# Editing a minibinder against a bacterial MerR family regulator

The target, a bacterial MerR family transcriptional regulator: MDTELIIFNEYCQKSHTDPTFIISLEEGGLIEIRTVDGERYLLASQLRELERYSHLYYDLSINIEGIDAIHHMLERMERLQQEVSFLRRQLRRFQTKDDFFQEEY

The starting design, an 80-residue minibinder: SSDAEQLAEIAEGLDRIFDSDEDPEVLLDRAKDYLRDKAREYLRSGEKVSKNVLRVMLAFLQELGPDQEGLDEVRELIAQ

Predicted complex (target, then binder):
């Protein structure tokens, strides 16, 4: 999906979300608020992530600091998974396709 | 203790693992073991743990990759 913009104030009204919560997320680098011609917008591509943060905050009572810590830890895990996947792909390039003679290291 | 304190403890334990000088695959396995051991400790001790904390543990386990045993143990705690 191409980058679509959602009017910030309309999103907050429809989702019953406190604008200060979303501004706090943006200040923490967790989402982007884009300003075009003086009007604030949210990226449609970020809505799934924003709804997850809103769920953590409103439904699970996890504060902004906790949401940031969760994001940071998930990001570290994702980077490690990417590194493992890269290394496994490189290993496979040098191994035969015949499993009968191969052992994992 | 509060949700924030329990989450900080879990995050600190994971940070210590990830800061270790080990291969990335070993670090991921140790993180899975750590979270699974925490879940087993809660089950054995009967300690009440907030569903907020358990759902965060589940998110971590899901991100770490396939570990059905760890996922099942955390899901069991949430169902209690």
């Amino acid at each position: 999906m191409d980058t679509e913009l959602i009017i910030f104030n309309e999103y907050c009204q429809k989702s019953h979300t406190d604008p200060t919560f979303i501004i706090s997320l943006e200040e923490g680098g967790l989402i982007e608020i884009r300003t075009v011609d003086g009007e604030r917008y949210l990226l449609a591509s970020q809505l799934r992530e924003l709804e997850r943060y809103s769920h953590l905050y409103y439904d699970l009572s996890i504060n902004i600091e906790g949401i940031d810590a969760i994001h940071h830890m998930l990001e570290r895990m994702e980077r490690l998974q990417q590194e493992v996947s890269f290394l496994r792909r490189q290993l496979r390039r040098f191994q035969t396709k015949d499993d009968f003679f191969q052992e994992e290291y | 203790s509060s949700d924030a304190e329990q989450l900080a403890e879990i995050a600190e334990g994971l940070d210590r693992i990830f800061d270790s000088d080990e291969d990335p695959e070993v670090l991921l396995d140790r993180a899975k073991d750590y979270l699974r051991d925490k879940a087993r400790e809660y089950l054995r001790s009967g300690e009440k743990v907030s569903k907020n904390v358990l759902r965060v543990m589940l998110a971590f386990l899901q991100e770490l990759g396939p570990d059905q045993e760890g996922l099942d143990e955390v899901r069991e705690l949430i169902a209690q």

The site ran from a target loop around Ile62 along a helix bearing the nonpolar side chains of Ile70, Met73, Leu74, Met77, Leu80 and Val84, flanked by the charged Arg76 and Glu78. The binder's first helix lay against target Met73 and Arg76, its second covered the Leu80 end, and its third stretched from the loop to Gln81. Every structure and binding outcome here was computed, not measured.

Each round edited the incumbent, the best design up to that point.

## The binder's third helix and the polar rim

In round 1, with D19E and E63Q, the binder's predicted hold on the target was essentially unchanged. Binder Asp19 had formed a salt bridge with target Arg76, which the longer glutamate hardly touched. Binder Gln63 kept the glutamate's contacts with target Leu74 and Met77, removed a negative charge from beside Glu78, and hydrogen-bonded to Gln81. A loss and a gain may have cancelled, and neither edit was kept.

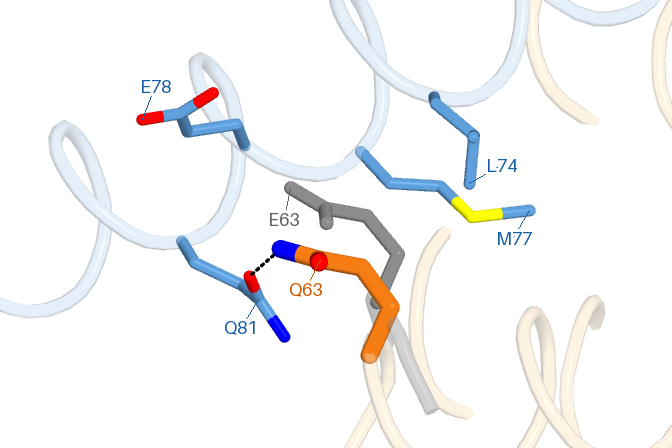
E63Q, with the old side chain in gray, the new one in orange, and target Leu74, Met77, Glu78 and Gln81 in blue. These views use one predicted model apiece and draw its polar contacts as dashes; the text counts only contacts that most of the models share.

Round 2 assessed the A59V variant, and its predicted binding was far stronger than the incumbent's. Ala59, on the binder's third helix, had only grazed target Leu74, whereas valine rested against Ile70. Binder Asn52 also gained contact with target Asn63, and binder Arg55 settled against target Ser61, hydrogen-bonding to its backbone. The branched, nonpolar side chain probably filled spare room and helped seat the helix against the loop. A59V was carried forward.

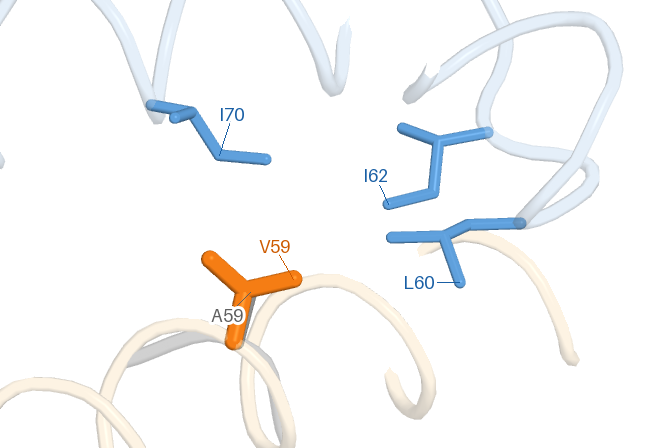
A59V near target Leu60, Ile62 and Ile70, with the old binder laid onto the new pose.

## The middle of the target helix

Introducing F18M in round 3 brought a decline in predicted binding. Phe18, on the binder's first helix, had lain among target Met73, Arg76, Met77 and Leu80. Methionine no longer reached Met77, and farther away binder Leu7 left target Glu65 while binder Asn52 shifted its hydrogen bonding from target Asn63 to Leu60. A flexible chain seemed a poor substitute for the broad ring, so phenylalanine stayed.

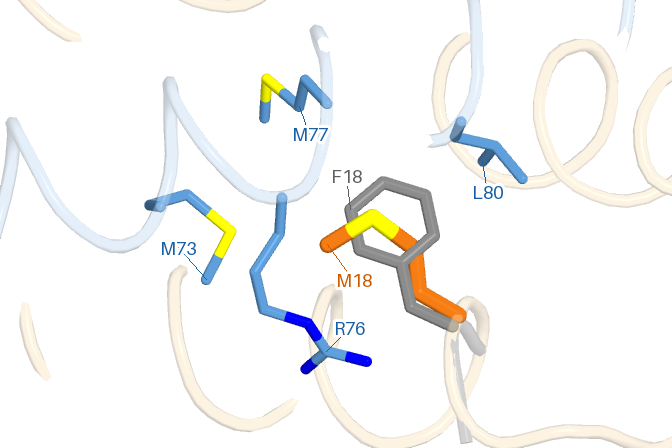
F18M among target Met73, Arg76, Met77 and Leu80, with the old binder superposed on the new pose.

For F18Y in round 4, the direction of predicted binding was steeply downward. Binder Tyr18 still touched target Met73, Arg76 and Leu80, but it too lost Met77. Tyrosine differs from phenylalanine only by a hydroxyl, which may have been costly to bury among nonpolar neighbours or may have displaced the ring. The edit was dropped.

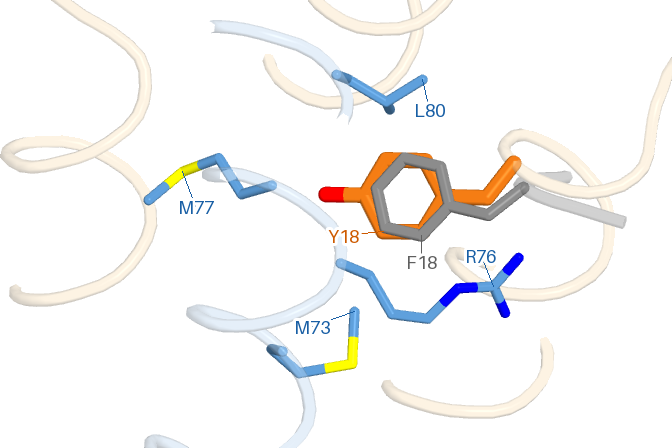
F18Y beside target Met73, Arg76, Met77 and Leu80.

Round 5 modelled F18Y together with R55Y, and the pair appeared to impair binding severely. The binder could not be placed reliably, so neither tyrosine's contacts could be read. The edits removed both the binder's Phe18 and the Arg55 that had engaged target Ser61 and Ile62. Because F18Y had done so poorly alone, the share due to R55Y was unclear. The incumbent stood.

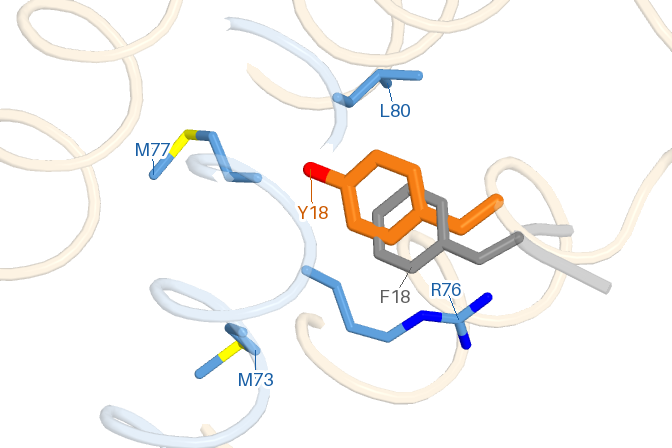
F18Y in the variant also carrying R55Y, shown with target Met73, Arg76, Met77 and Leu80.

## The target loop and its neighbours

With P24K and V56Y in round 6, the binder's predicted hold loosened greatly. Pro24, on the binder's second helix, had rested on target Glu83 and Leu87, while Val56, on the third, had fitted against target Gly66 and Ile70. Both compact residues gave way to larger ones, but the modelled arrangement was too uncertain to show what happened at either end. Both edits were discarded.

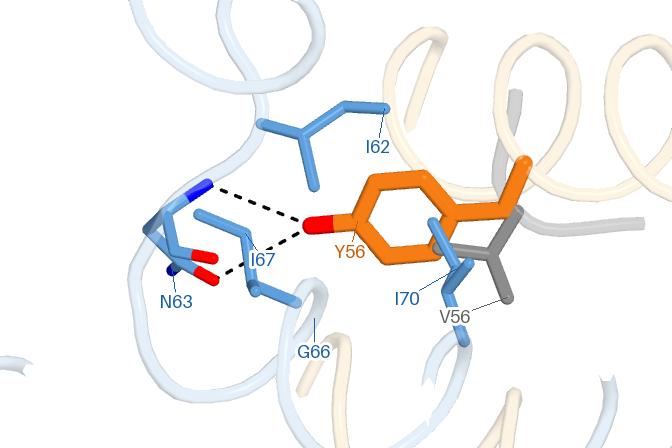
V56Y near target Ile62, Asn63, Gly66, Ile67 and Ile70.

Round 7 assessed D3M, whose predicted binding was on par with the incumbent's. Binder Asp3 had hydrogen-bonded to target Asn63, whereas methionine merely brushed Leu60, Ser61 and Ile62. Binder Asn52 traded its hydrogen bonds with target Asn63 for the backbone of Leu60. This edge of the interface seemed able to rearrange at little cost or benefit, and the aspartate was retained.

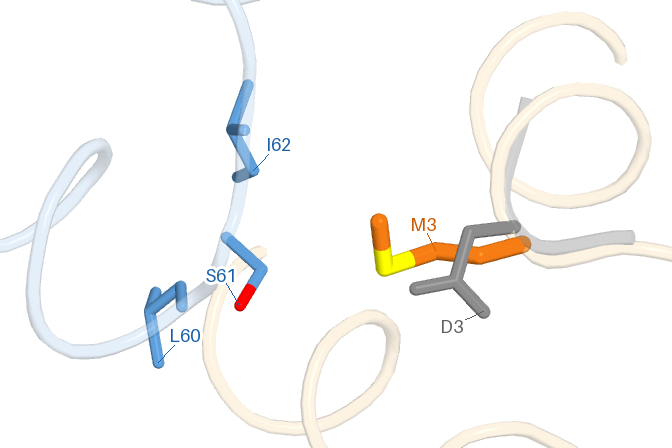
D3M beside target Leu60, Ser61 and Ile62, with the old binder laid onto the new pose.

Introducing V56Y alone in round 8 produced a large decline in predicted binding. Binder Tyr56 touched target Ala69 and Ile70 but lost the valine's contact with Gly66, and the hydrogen bonds from binder Asn52 to target Asn63 disappeared. Glycine lets a neighbouring helix approach closely, so a bulky ring there probably disturbed a snug fit. Valine stayed, and this edit by itself could have accounted for round 6.

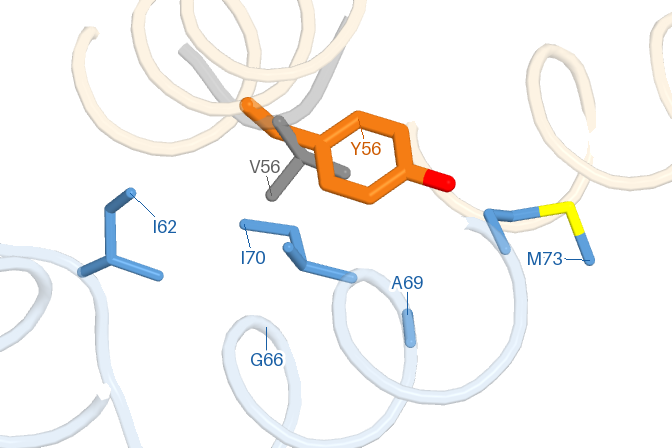
V56Y with target Ile62, Gly66, Ala69, Ile70 and Met73.

## The nonpolar stripe and its borders

For A4S and F60L in round 9, predicted binding moved upward. Binder Ala4 had lacked a consistent partner, but serine hydrogen-bonded to target Glu65. On the binder's third helix, Leu60 kept the phenylalanine's contacts with target Met73 and Met77 while giving up Ile70. Binder Pro24 also gained target Leu80, and binder Phe18 left target Met73. The new hydrogen bond, an easier fit for the smaller side chain, or both could explain the gain. Both edits entered the incumbent.

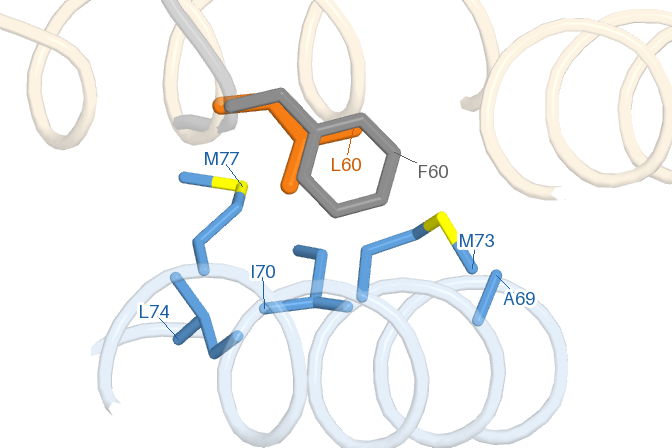
F60L among target Ala69, Ile70, Met73, Leu74 and Met77.

Round 10 modelled S4A with L27K, which together appeared to impair binding. Returning binder position 4 to alanine removed the hydrogen bond to target Glu65. Lys27, on the binder's second helix, leaned on target Leu80 as leucine had, although binder Pro24 lost that same partner. The missing hydrogen bond was a plausible cause, but the edits were not separated, and the pair was set aside.

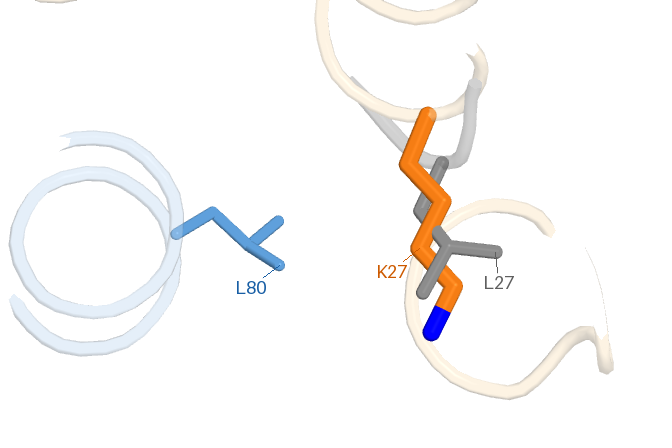
L27K next to target Leu80.

With F18D and E63V in round 11, the predicted hold loosened sharply. Binder Asp18 made a salt bridge with target Arg76 but abandoned Met77 and Leu80. Binder Val63 preserved contact with target Leu74 and a backbone hydrogen bond to Gln81 while removing the charge near Glu78. Given the earlier edits at position 18, losing the ring's nonpolar cover was the likelier cause, and a new salt bridge evidently did not rescue the variant. Neither edit survived.

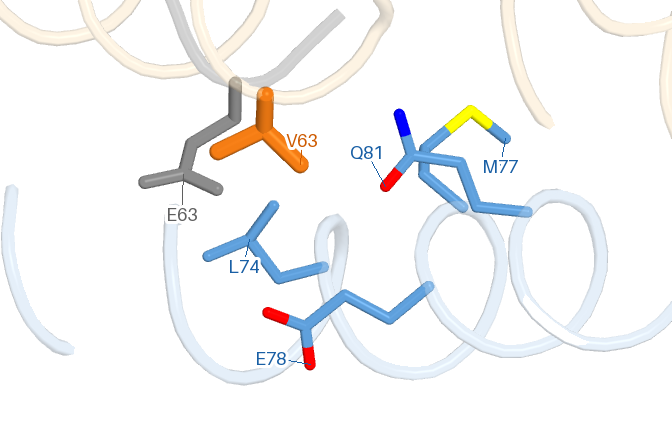
E63V facing target Leu74, Met77, Glu78 and Gln81.

The variant assessed in round 12 carried D19W and L27F, and its predicted binding was far weaker than the incumbent's. Binder Trp19 forfeited the salt bridge with target Arg76 and found no lasting partner. Binder Phe27 reached target Val84 as well as Leu80, but nearby binder Pro24 lost target Leu80 and Glu83. The larger ring may have crowded that end of the interface, perhaps compounding the loss of the charge pair. The incumbent remained.

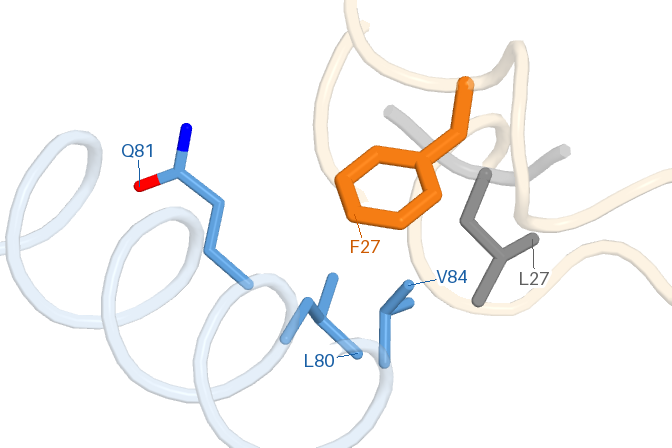
L27F beside target Leu80, Gln81 and Val84.

Introducing L27K and E63Y in round 13 gave an improvement in predicted binding. Binder Tyr63 lay across target Leu74, Met77 and Glu78, where glutamate had placed like charges close together, though the backbone hydrogen bond to Gln81 was lost. Binder Lys27 maintained contact with target Leu80, presumably through its hydrocarbon stem, and binder Leu60 gained target Leu74. Broader packing without repulsion offered a reasonable explanation, but the tyrosine was never tested alone. Both edits were kept.

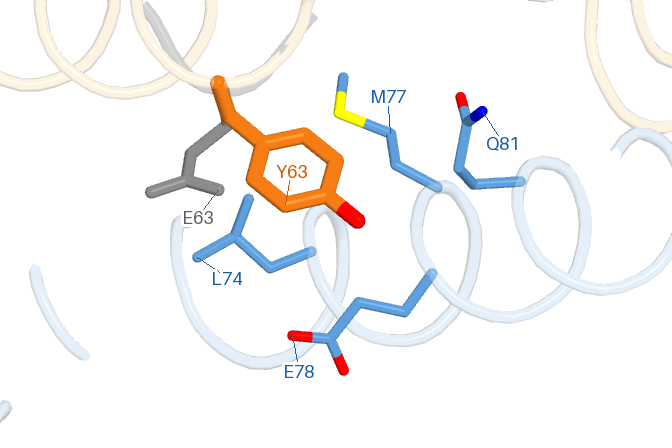
E63Y against target Leu74, Met77, Glu78 and Gln81.

## The binder's first helix and the flanking contacts

For A11V and P66E in round 14, the direction of predicted binding was upward. Binder Ala11 had sat against target Met73, while valine only skimmed Ala69, His72 and Met73. Position 66, in a binder loop, had no persistent target contact before or after. Binder Leu7 gained packing with target Ala69, and binder Asp15 with target His72, but the edited residues' own contacts did not explain the result. Both edits were carried forward.

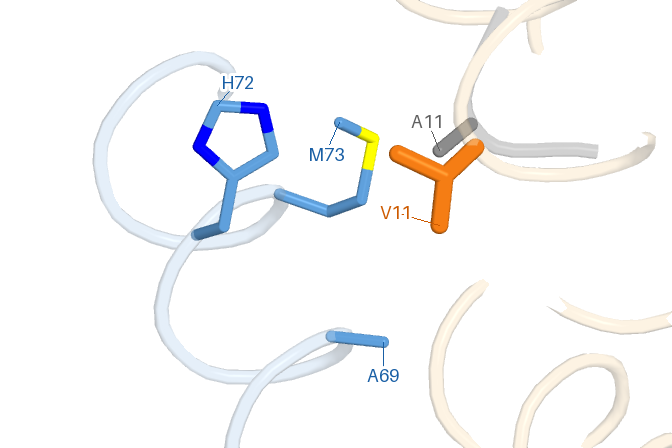
A11V near target Ala69, His72 and Met73.

Round 15 modelled L28M with R55Y, and the combination appeared to weaken binding. Met28, on the binder's second helix, retained target Met77 and Leu80 but lost Gln81. Binder Tyr55 still touched target Ile62, yet lacked the arginine's packing and hydrogen bond at Ser61. Arginine is well suited to donating hydrogen bonds to a loop backbone, though either loss could have mattered. The pair was dropped.

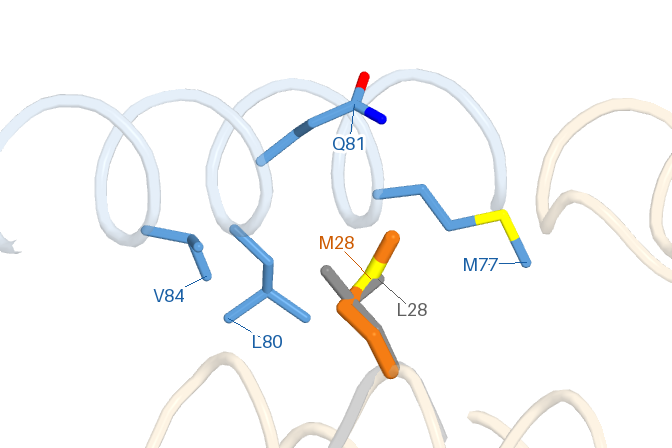
L28M with target Met77, Leu80, Gln81 and Val84.

With S4R and D15E in round 16, the binder's predicted hold loosened. Binder Arg4 replaced the serine's hydrogen bond to target Glu65 with a salt bridge. Binder Glu15 kept a hydrogen bond to target His72 and touched Met73, but lost the salt bridge to Arg76. As at binder position 19, lengthening an aspartate went with losing that bridge, suggesting that geometry mattered as well as charge. Neither edit was adopted.

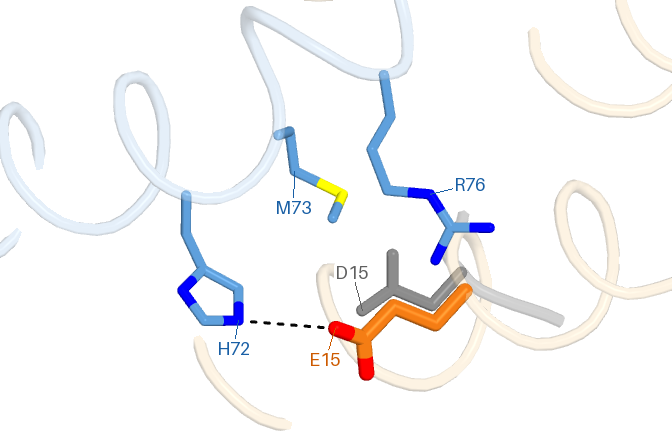
D15E beside target His72, Met73 and Arg76.

Round 17 assessed R55D with Y63T, and predicted binding was far weaker than the incumbent's. Binder Asp55 touched target Ile62, but its carboxylate could not donate the arginine's hydrogen bond to the Ser61 backbone. Binder Thr63 retained target Leu74 and Met77 and regained the backbone bond to Gln81, yet no longer covered Glu78. Shortening both side chains probably weakened the third helix's grip at each end, and the incumbent stood.

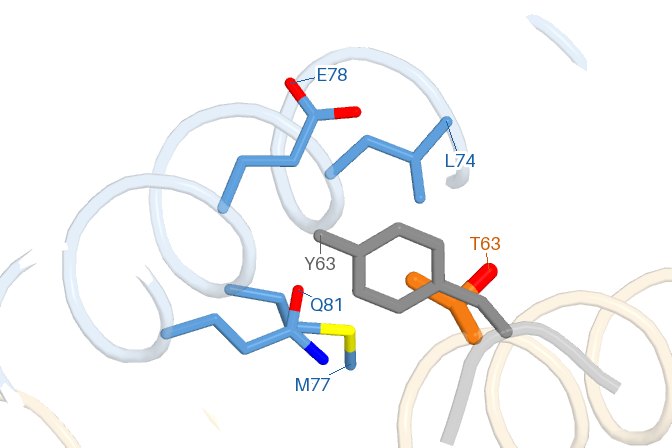
Y63T facing target Leu74, Met77, Glu78 and Gln81.

Introducing D3E and E25R in round 18 produced no real shift in predicted binding. Binder Glu3 gained a hydrogen bond to target Asn63 but remained near the negative Glu65. Binder Glu25 had scarcely reached target Val84, and arginine there brought a positive charge close to target Arg88. These peripheral effects may have been small or offsetting, and the edits were left behind.

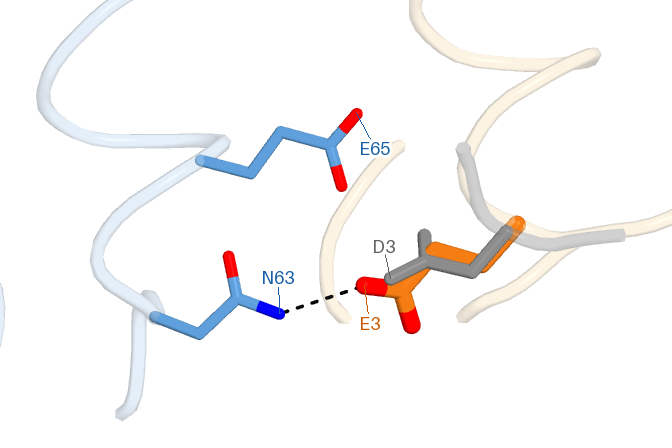
D3E near target Asn63 and Glu65.

For L14Q in round 19, predicted binding stayed about level. Gln14, on the binder's first helix, rested against target Met73 just as leucine had. Its methylene groups may have supplied enough nonpolar surface despite the polar tip. Leucine was retained.

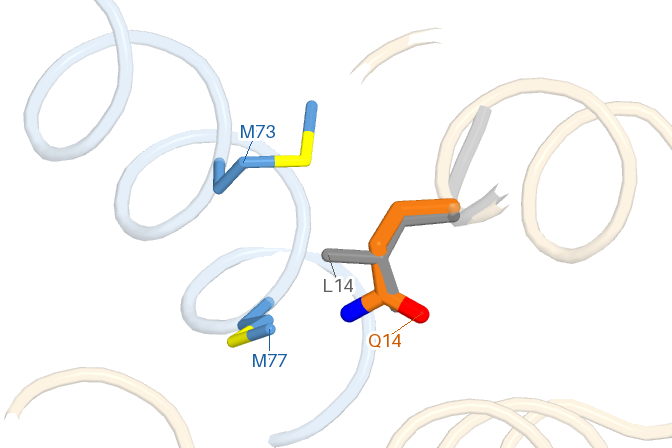
L14Q beside target Met73 and Met77.

## The whole interface

The best design overall emerged from round 14. It carried A4S, A11V, L27K, A59V, F60L, E63Y and P66E, had a confidently modelled interface, and was predicted to bind far better than the start.

Its sequence: SSDSEQLAEIVEGLDRIFDSDEDPEVKLDRAKDYLRDKAREYLRSGEKVSKNVLRVMLVLLQYLGEDQEGLDEVRELIAQ

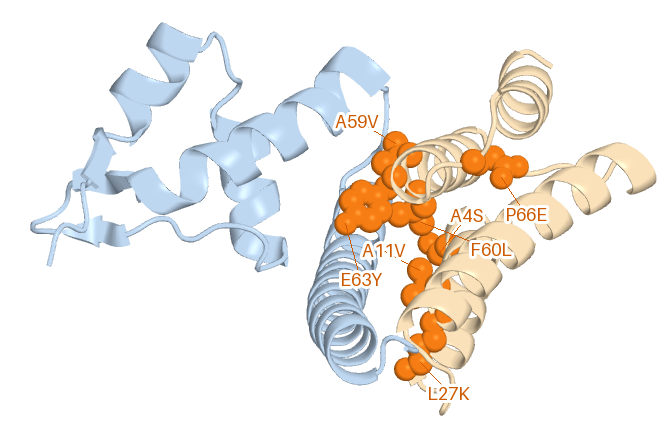
The final complex, with the target in pale blue, the binder in pale orange, and side chains that differ from the start as orange spheres.

The predictions favored closely sized nonpolar side chains along the target helix. The clearest cases were binder Phe18 against target Arg76, Met77 and Leu80, a compact Val56 against target Gly66, and Val59 against target Ile70. Binder Leu60 and Tyr63 covered the target stretch from Met73 to Glu78, although each arrived with another edit, while binder Pro24, Lys27 and Leu28 gathered around target Leu80.

At the rim, the favored design paired binder Ser4 with target Glu65, the short Asp15 and Asp19 with target Arg76, and Asn52 and Arg55 with the target loop. None of these was edited alone, so their individual worth remained less certain. Binder positions 3 and 14 tolerated the changes tried.

The predictions argued most clearly against replacing binder Phe18, even with tyrosine, and against a bulky ring at binder position 56. They also disfavored every variant that gave up binder Arg55 and its hydrogen bond to the target loop.